Student: The target is a dehydrogenase from Cellvibrionaceae: MSTQLNHYAETQHRDYHLRLLRDFIQQAQQQPPFIEEDCPEDDLEFLARLEALPRAHQDEDFLYRGQQVLSRVVAAYGHLVPLLHRDLLWYFGGDCLHYMPDEEIAKYQLLDERRHEAIAEGREFSYEHERAKVFGLH

The starting minibinder is: MSPAEEQFYYEKKADTRLRQAREDFPDDSEEARLIDRLGVLVRRISYEGERALDRLAELFERFGEAQPEENEYMDEAYEAFERLR

The predicted pose of the binder on its target:
Amino acid sequence: MSTQLNHYAETQHRDYHLRLLRDFIQQAQQQPPFIEEDCPEDDLEFLARLEALPRAHQDEDFLYRGQQVLSRVVAAYGHLVPLLHRDLLWYFGGDCLHYMPDEEIAKYQLLDERRHEAIAEGREFSYEHERAKVFGLH
Amino acid sequence: MSPAEEQFYYEKKADTRLRQAREDFPDDSEEARLIDRLGVLVRRISYEGERALDRLAELFERFGEAQPEENEYMDEAYEAFERLR
């Protein structure tokens, strides 16, 4: 099957998660401590790292940096966690997975296995369509 | 898939299978303790790199020596781990 289909599927998958990441950043900017005029320097430095993450999407270390950044969100900025789409926790993984119940993990793993297999066989894979099937059309 | 995407796929597969295996062992068992330690290390591969991979290999070996019977989820977790090193 076509290498071009795999490229489109992988690009669409990444773009989907980048949109979720940008939405999270917009919401996070409106929350303490970041919205405060006297926001501590360490928090401002972290916010800058978070804001820069979507622009690094083509960098070789993008996923590693994203995992580190989101792991720090879940560990140090717990009040922001409800703003994080569940797909982002799974996408970046690491310590983010600690916040996901076993039933949810099993569904994401099934979805990832289907995606991994489709890519290996050169088959088309619509992430949002397949996600709806796994999660019961929600 | 990029090398990082493949790495994350197998890390997450290993974590999932370890959670599934965990249900097969009593909370006070050595196997349960080893599985919990394996899970912590899998989630920290990006932070610790080769150090985490070396420790994971050691703990998987200890689990194999401790278990009286094969566990299919543990076998699949180990296979996913082998793709990481």

All structures and effects on binding here are computed predictions, plausible but not measured.

Does changing the binder's glutamate 6 to isoleucine and serine 46 to leucine gain affinity?

Tutor: No, predicted affinity drops sharply. Glu6, in the first helix, hydrogen bonds to target His116, which an isoleucine side chain cannot do. In the second helix, Leu46 rests against target Tyr64 as serine does. The lost bond may matter, but either replacement could be responsible. The starting design remains our reference, the best so far.

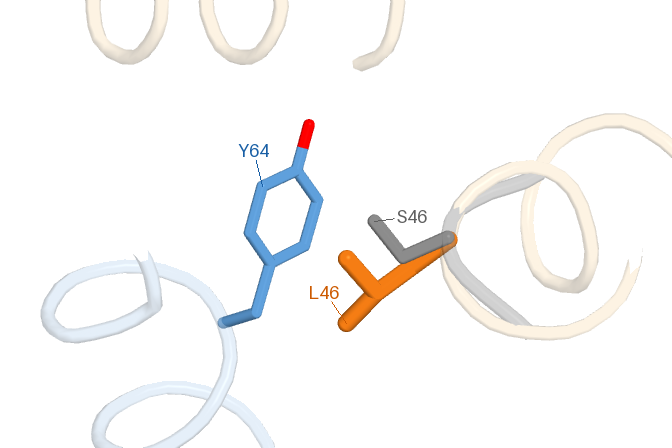
Serine 46 to leucine beside target Tyr64, with the old binder laid onto the new pose; the old side chain is gray, the new one orange and the target's residues blue. Only one of the repeated predictions is pictured each time, with dashes for its possible hydrogen bonds; the text counts only contacts that most of the models share.

Student: How does the design with lysine 13 to alanine and arginine 43 to leucine compare with the reference?

Tutor: It falls far short in predicted affinity, with no reliable placement on the target. In the reference, Lys13 lies against target Gln109 and Arg43 against target Gly94. Removing both long, positive side chains may loosen two helices at once on an acidic surface.

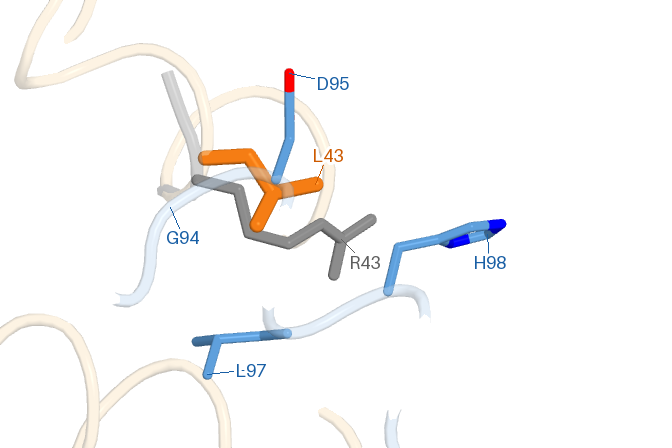
Arginine 43 to leucine, laid onto the earlier design's pose, with target Gly94, Asp95, Leu97 and His98.

Student: If we introduce glutamate 6 to aspartate and tyrosine 47 to phenylalanine, should the binder improve?

Tutor: No, expect a decline. Asp6 keeps the hydrogen bond to target His116, but Phe47, lacking the hydroxyl, only grazes target Gln68, where tyrosine sits snugly. Target Tyr64 also switches its hydrogen bond from binder Gln7 to Glu11, so the cost may be spread out.

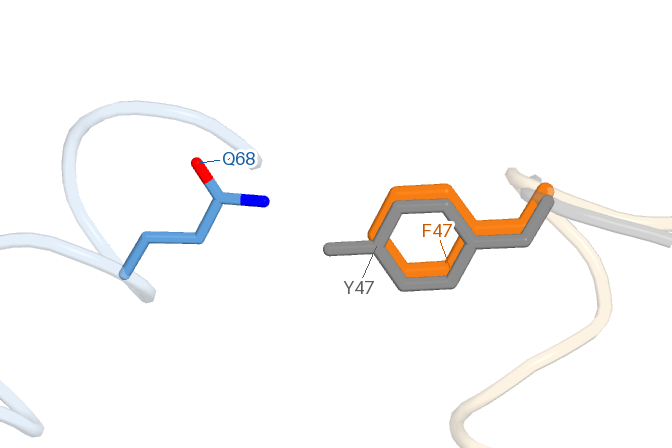
Tyrosine 47 to phenylalanine near target Gln68, with the old binder laid onto the new pose.

Student: Is the design with glutamate 23 to glutamine and glycine 39 to leucine going to bind worse?

Tutor: No, it is predicted to bind better. Glu23 puts a negative charge near target Asp102, whereas neutral Gln23 hydrogen bonds to it. Position 39 makes no lasting target contact either way, though leucine may steady the second helix. Relieved repulsion and a firmer helix could both help, and both replacements enter the new reference.

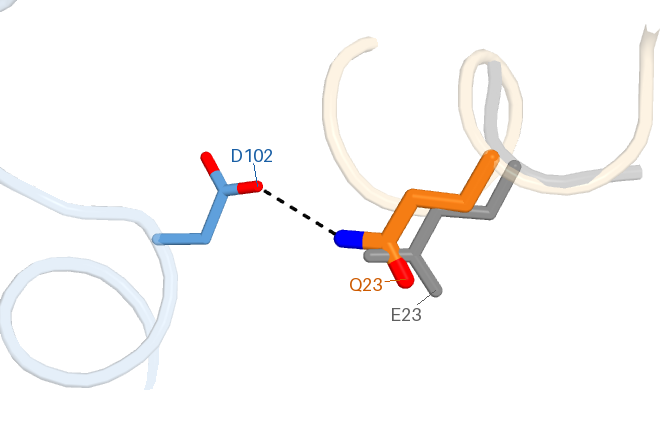
Glutamate 23 to glutamine beside target Asp102.

Student: What's the likely effect of glutamate 5 to proline and phenylalanine 8 to leucine?

Tutor: Likely a large loss in binding. Phe8 nestles among target Leu63, Tyr64, Gln67 and Phe92, while Leu8 reaches only Leu63. Pro5 removes a like charge near target Glu10, but binder Met1 loses its hold on target Glu10, His116 and Ile119. Proline, lacking a backbone amide hydrogen, may distort the start of the helix.

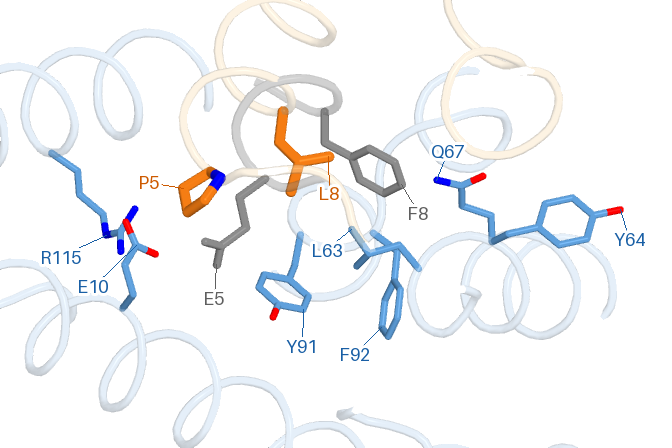
Phenylalanine 8 to leucine and glutamate 5 to proline, with target Glu10, Leu63, Tyr64 and Phe92.

Student: Do phenylalanine 8 to tyrosine and glutamine 23 to arginine raise affinity?

Tutor: No, modelled affinity falls steeply. Of phenylalanine's partners, Tyr8 keeps only target Leu63, perhaps because its hydroxyl fits poorly in that largely nonpolar patch. Arg23 gives up the hydrogen bond to target Asp102 and hardly meets it, despite the opposite charge. Either could account for the loss.

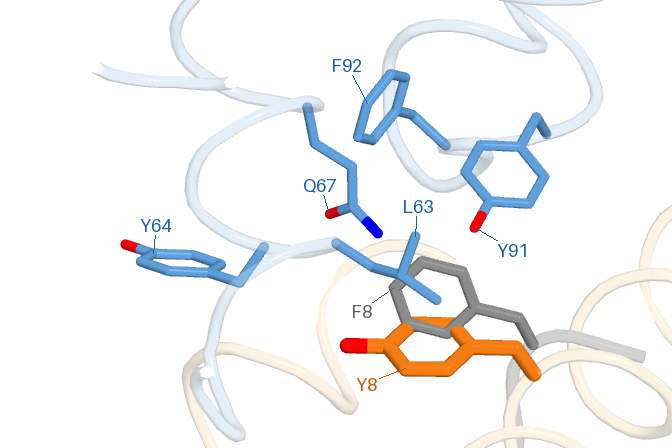
Phenylalanine 8 to tyrosine among target Leu63, Tyr64, Gln67 and Phe92.

Student: How does glutamine 7 to tyrosine with glutamate 11 to histidine compare with the reference?

Tutor: It falls short in predicted binding. Tyr7 still leans on target Tyr64 but loses glutamine's hydrogen bond to it. His11 takes up that bond, whereas Glu11 only brushes target Gln67. Binder Ala4 also leaves Tyr64, and binder Arg43 leaves target Gly94 and His98, so the added rings may shift the fit.

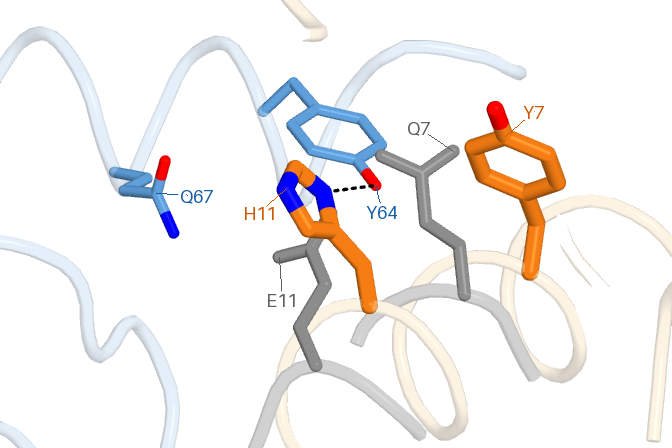
Glutamine 7 to tyrosine and glutamate 11 to histidine, with target Tyr64 and Gln67.

Student: Should we expect improvement from glutamate 6 to serine and tyrosine 9 to phenylalanine?

Tutor: No, expect weaker binding. Phe9 preserves tyrosine's packing against target Asp112, Glu113 and His116, but the short Ser6 loses the hydrogen bond to His116. That is the more visible explanation, although tyrosine's missing hydroxyl could also contribute.

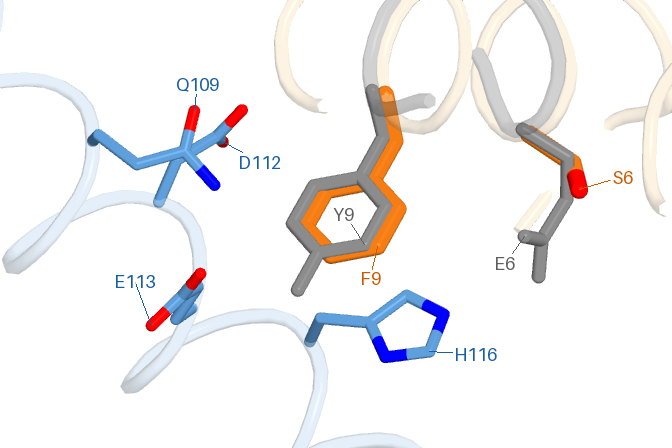
Tyrosine 9 to phenylalanine and glutamate 6 to serine, with target Asp112, Glu113 and His116.

Student: Will the design with lysine 12 to histidine and arginine 19 to isoleucine bind worse?

Tutor: Yes, far worse by prediction, and no trustworthy bound arrangement emerges. In the reference, Lys12 hydrogen bonds to the target backbone at Trp90 and Tyr91 and forms a salt bridge with target Asp112. Arg19 does likewise with the backbone of target Leu97 and Met100 and the charge of Asp102. The shorter replacements probably lack the reach and charge for these jobs.

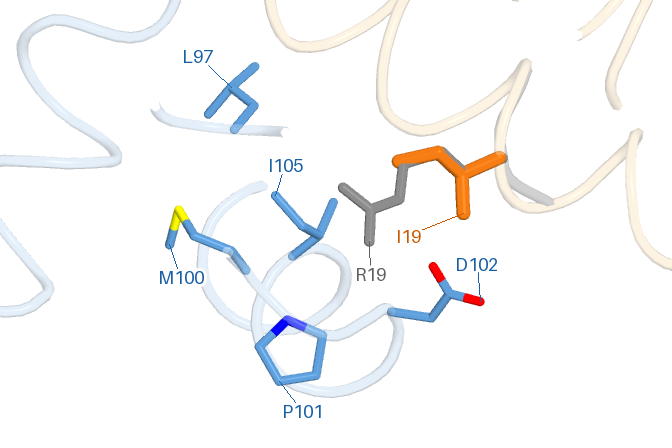
Arginine 19 to isoleucine, laid onto the earlier design's pose, with target Leu97, Met100, Asp102 and Ile105.

Student: What's the likely effect of aspartate 15 to histidine and glutamate 65 to valine?

Tutor: Likely a gain in binding. His15 lies against target Leu97 as aspartate does, and a mostly neutral ring may suit that greasy neighbour better. Position 65, in the third helix, has no stable target contact before or after. Binder Thr16 gains a hydrogen bond to target Gln109, while binder Ser46 loses one to target Gln67. The credit cannot be divided, and both replacements join the reference.

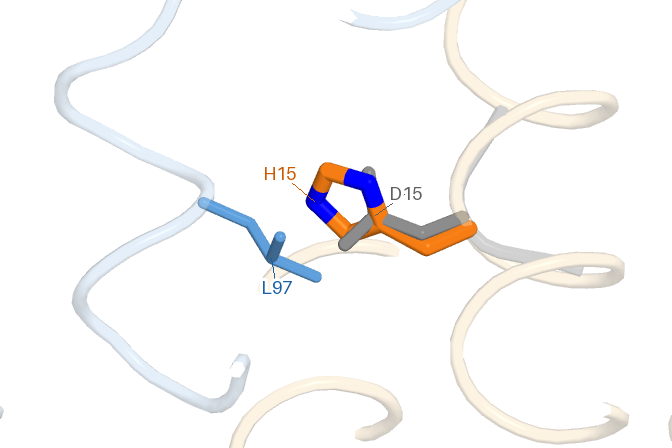
Aspartate 15 to histidine beside target Leu97.

Student: Is tyrosine 9 to histidine with threonine 16 to asparagine a gain in affinity?

Tutor: No, computed affinity decreases. His9 hydrogen bonds to target Asp112 and still touches His116, but no longer covers Glu113. Asn16 stays against target Ile105 and Gln109 without threonine's hydrogen bond. Binder Lys12 and Arg17 lose their salt bridges to target Asp112 and Glu113, which may outweigh a new one between binder Glu5 and target Arg115.

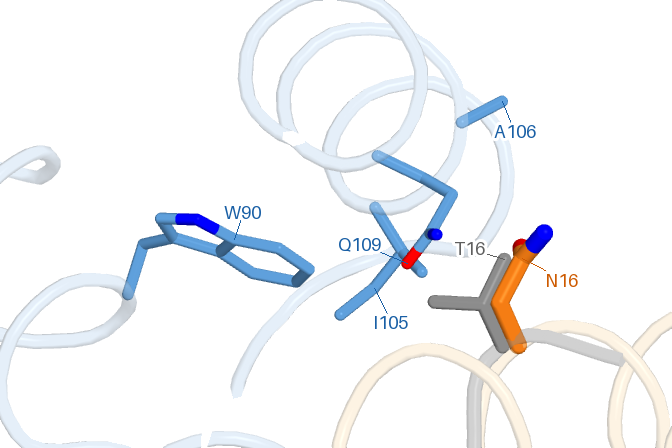
Threonine 16 to asparagine, with target Trp90, Ile105, Ala106 and Gln109.

Student: Where do glutamine 7 to lysine and serine 46 to glycine leave the design relative to the reference?

Tutor: It matches the reference closely in predicted affinity. Both positions now merely skim target Tyr64, and binder Glu11 supplies the hydrogen bond in place of Gln7, possibly compensating. Neither replacement is kept.

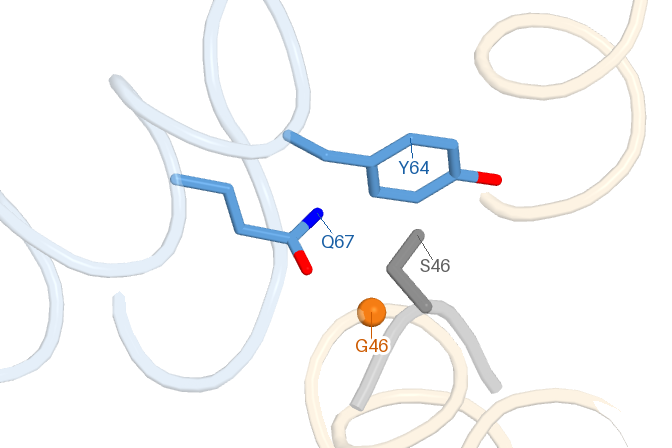
Serine 46 to glycine near target Tyr64 and Gln67.

Student: If we introduce phenylalanine 8 to leucine and lysine 13 to arginine, should binding improve?

Tutor: No, expect no meaningful change. Leu8 lets go of target Tyr64 and Gln67 but holds the nonpolar Leu63 and Phe92, which may suffice. Arg13 preserves lysine's charge and its contact with target Gln109. The reference stands.

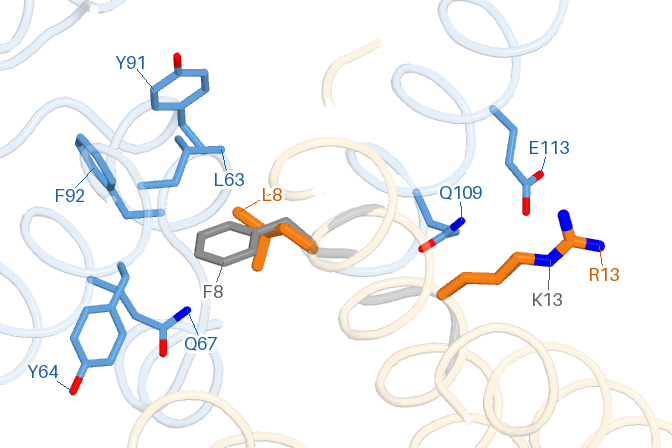
Phenylalanine 8 to leucine and lysine 13 to arginine, with target Leu63, Tyr64, Phe92 and Gln109.

Student: Is the design with glutamate 6 to aspartate and phenylalanine 8 to leucine going to bind worse?

Tutor: No, it is predicted to bind about equally, and the reference stays. Leu8 again retains target Leu63 and Phe92. The shorter Asp6 scarcely reaches target His116, suggesting that this hydrogen bond is dispensable here.

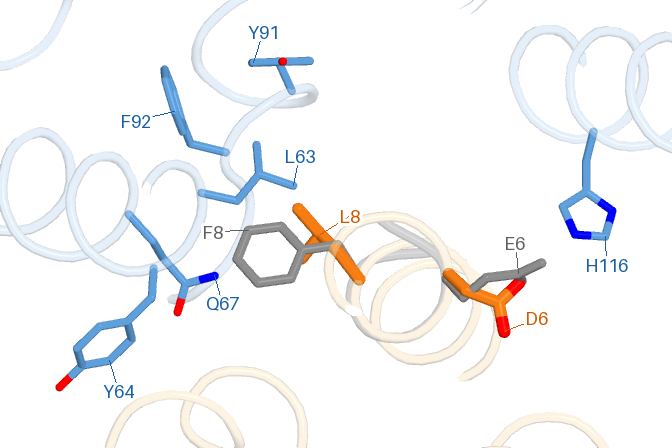
Phenylalanine 8 to leucine and glutamate 6 to aspartate, with target Leu63, Phe92 and His116.

Student: What's the likely effect of arginine 19 to alanine and serine 46 to glycine?

Tutor: Likely a loss in binding. Ala19 cannot make arginine's bonds to the backbone of target Leu97 and Met100 or its salt bridge with Asp102. Gly46 loses contact with target Tyr64, but that replacement is tolerated alongside Lys7, so the missing arginine is the probable cause.

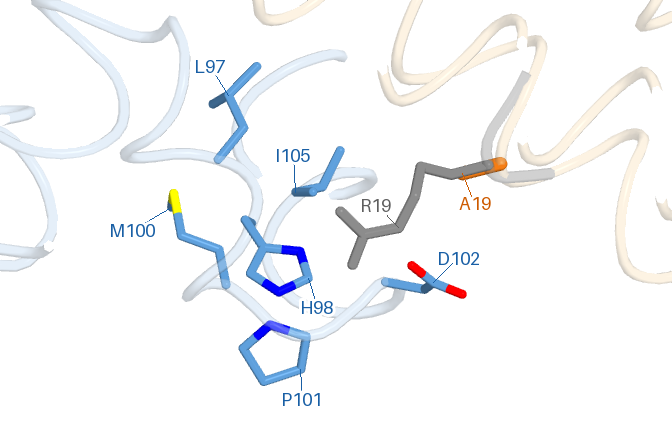
Arginine 19 to alanine, with target Leu97, Met100, Asp102 and Ile105.

Student: Do phenylalanine 8 to leucine and glutamate 11 to alanine increase affinity?

Tutor: No, predicted affinity is essentially unchanged, and neither is kept. Ala11 gives up only a glancing contact with target Gln67. Leu8 retains just target Leu63, as it does alongside Pro5. That points toward proline in the earlier loss, although the references differ.

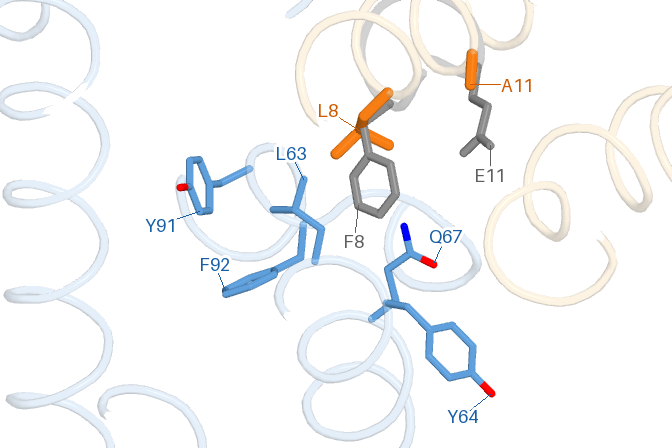
Phenylalanine 8 to leucine and glutamate 11 to alanine, with target Leu63, Tyr64, Gln67 and Phe92.

Student: Which design is best overall?

Tutor: The one combining aspartate 15 to histidine, glutamate 23 to glutamine, glycine 39 to leucine and glutamate 65 to valine. It is predicted to bind far better than the start, with a confidently modelled interface.

Its sequence is: MSPAEEQFYYEKKAHTRLRQARQDFPDDSEEARLIDRLLVLVRRISYEGERALDRLAELFERFGVAQPEENEYMDEAYEAFERLR

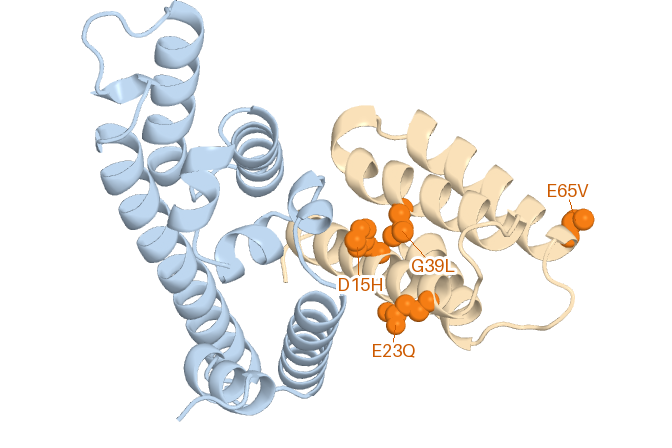
The whole final complex, with the target pale blue, the binder pale orange and the side chains that differ from the start as orange spheres.

Student: What does this target want from a binder?

Tutor: The predictions favor an interface carried by the binder's first helix, with long, positive side chains at 12 and 19 reaching the target's backbone and its Asp112 and Asp102. The evidence is clearest for Arg19. Around them, they favor Tyr9, Thr16 and lysine or arginine at 13, with Arg43 supporting from the second helix. Position 8 suits a nonpolar side chain against target Leu63, either phenylalanine or, in the final background, leucine.

They also favor replacing the binder's acids at 15 and 23, near target Leu97 and Asp102, with histidine and glutamine. Those gains come together with Val65 and Leu39, however, and Gln23's hydrogen bond is not a steady feature of the final interface.

They argue against stripping the binder's positive charges at 12, 13, 19 and 43. Proline at 5, loss of the acid at 6, tyrosine at 8, rings at 7 and 11, and leucine at 46 also look best avoided, though each appears only alongside another replacement.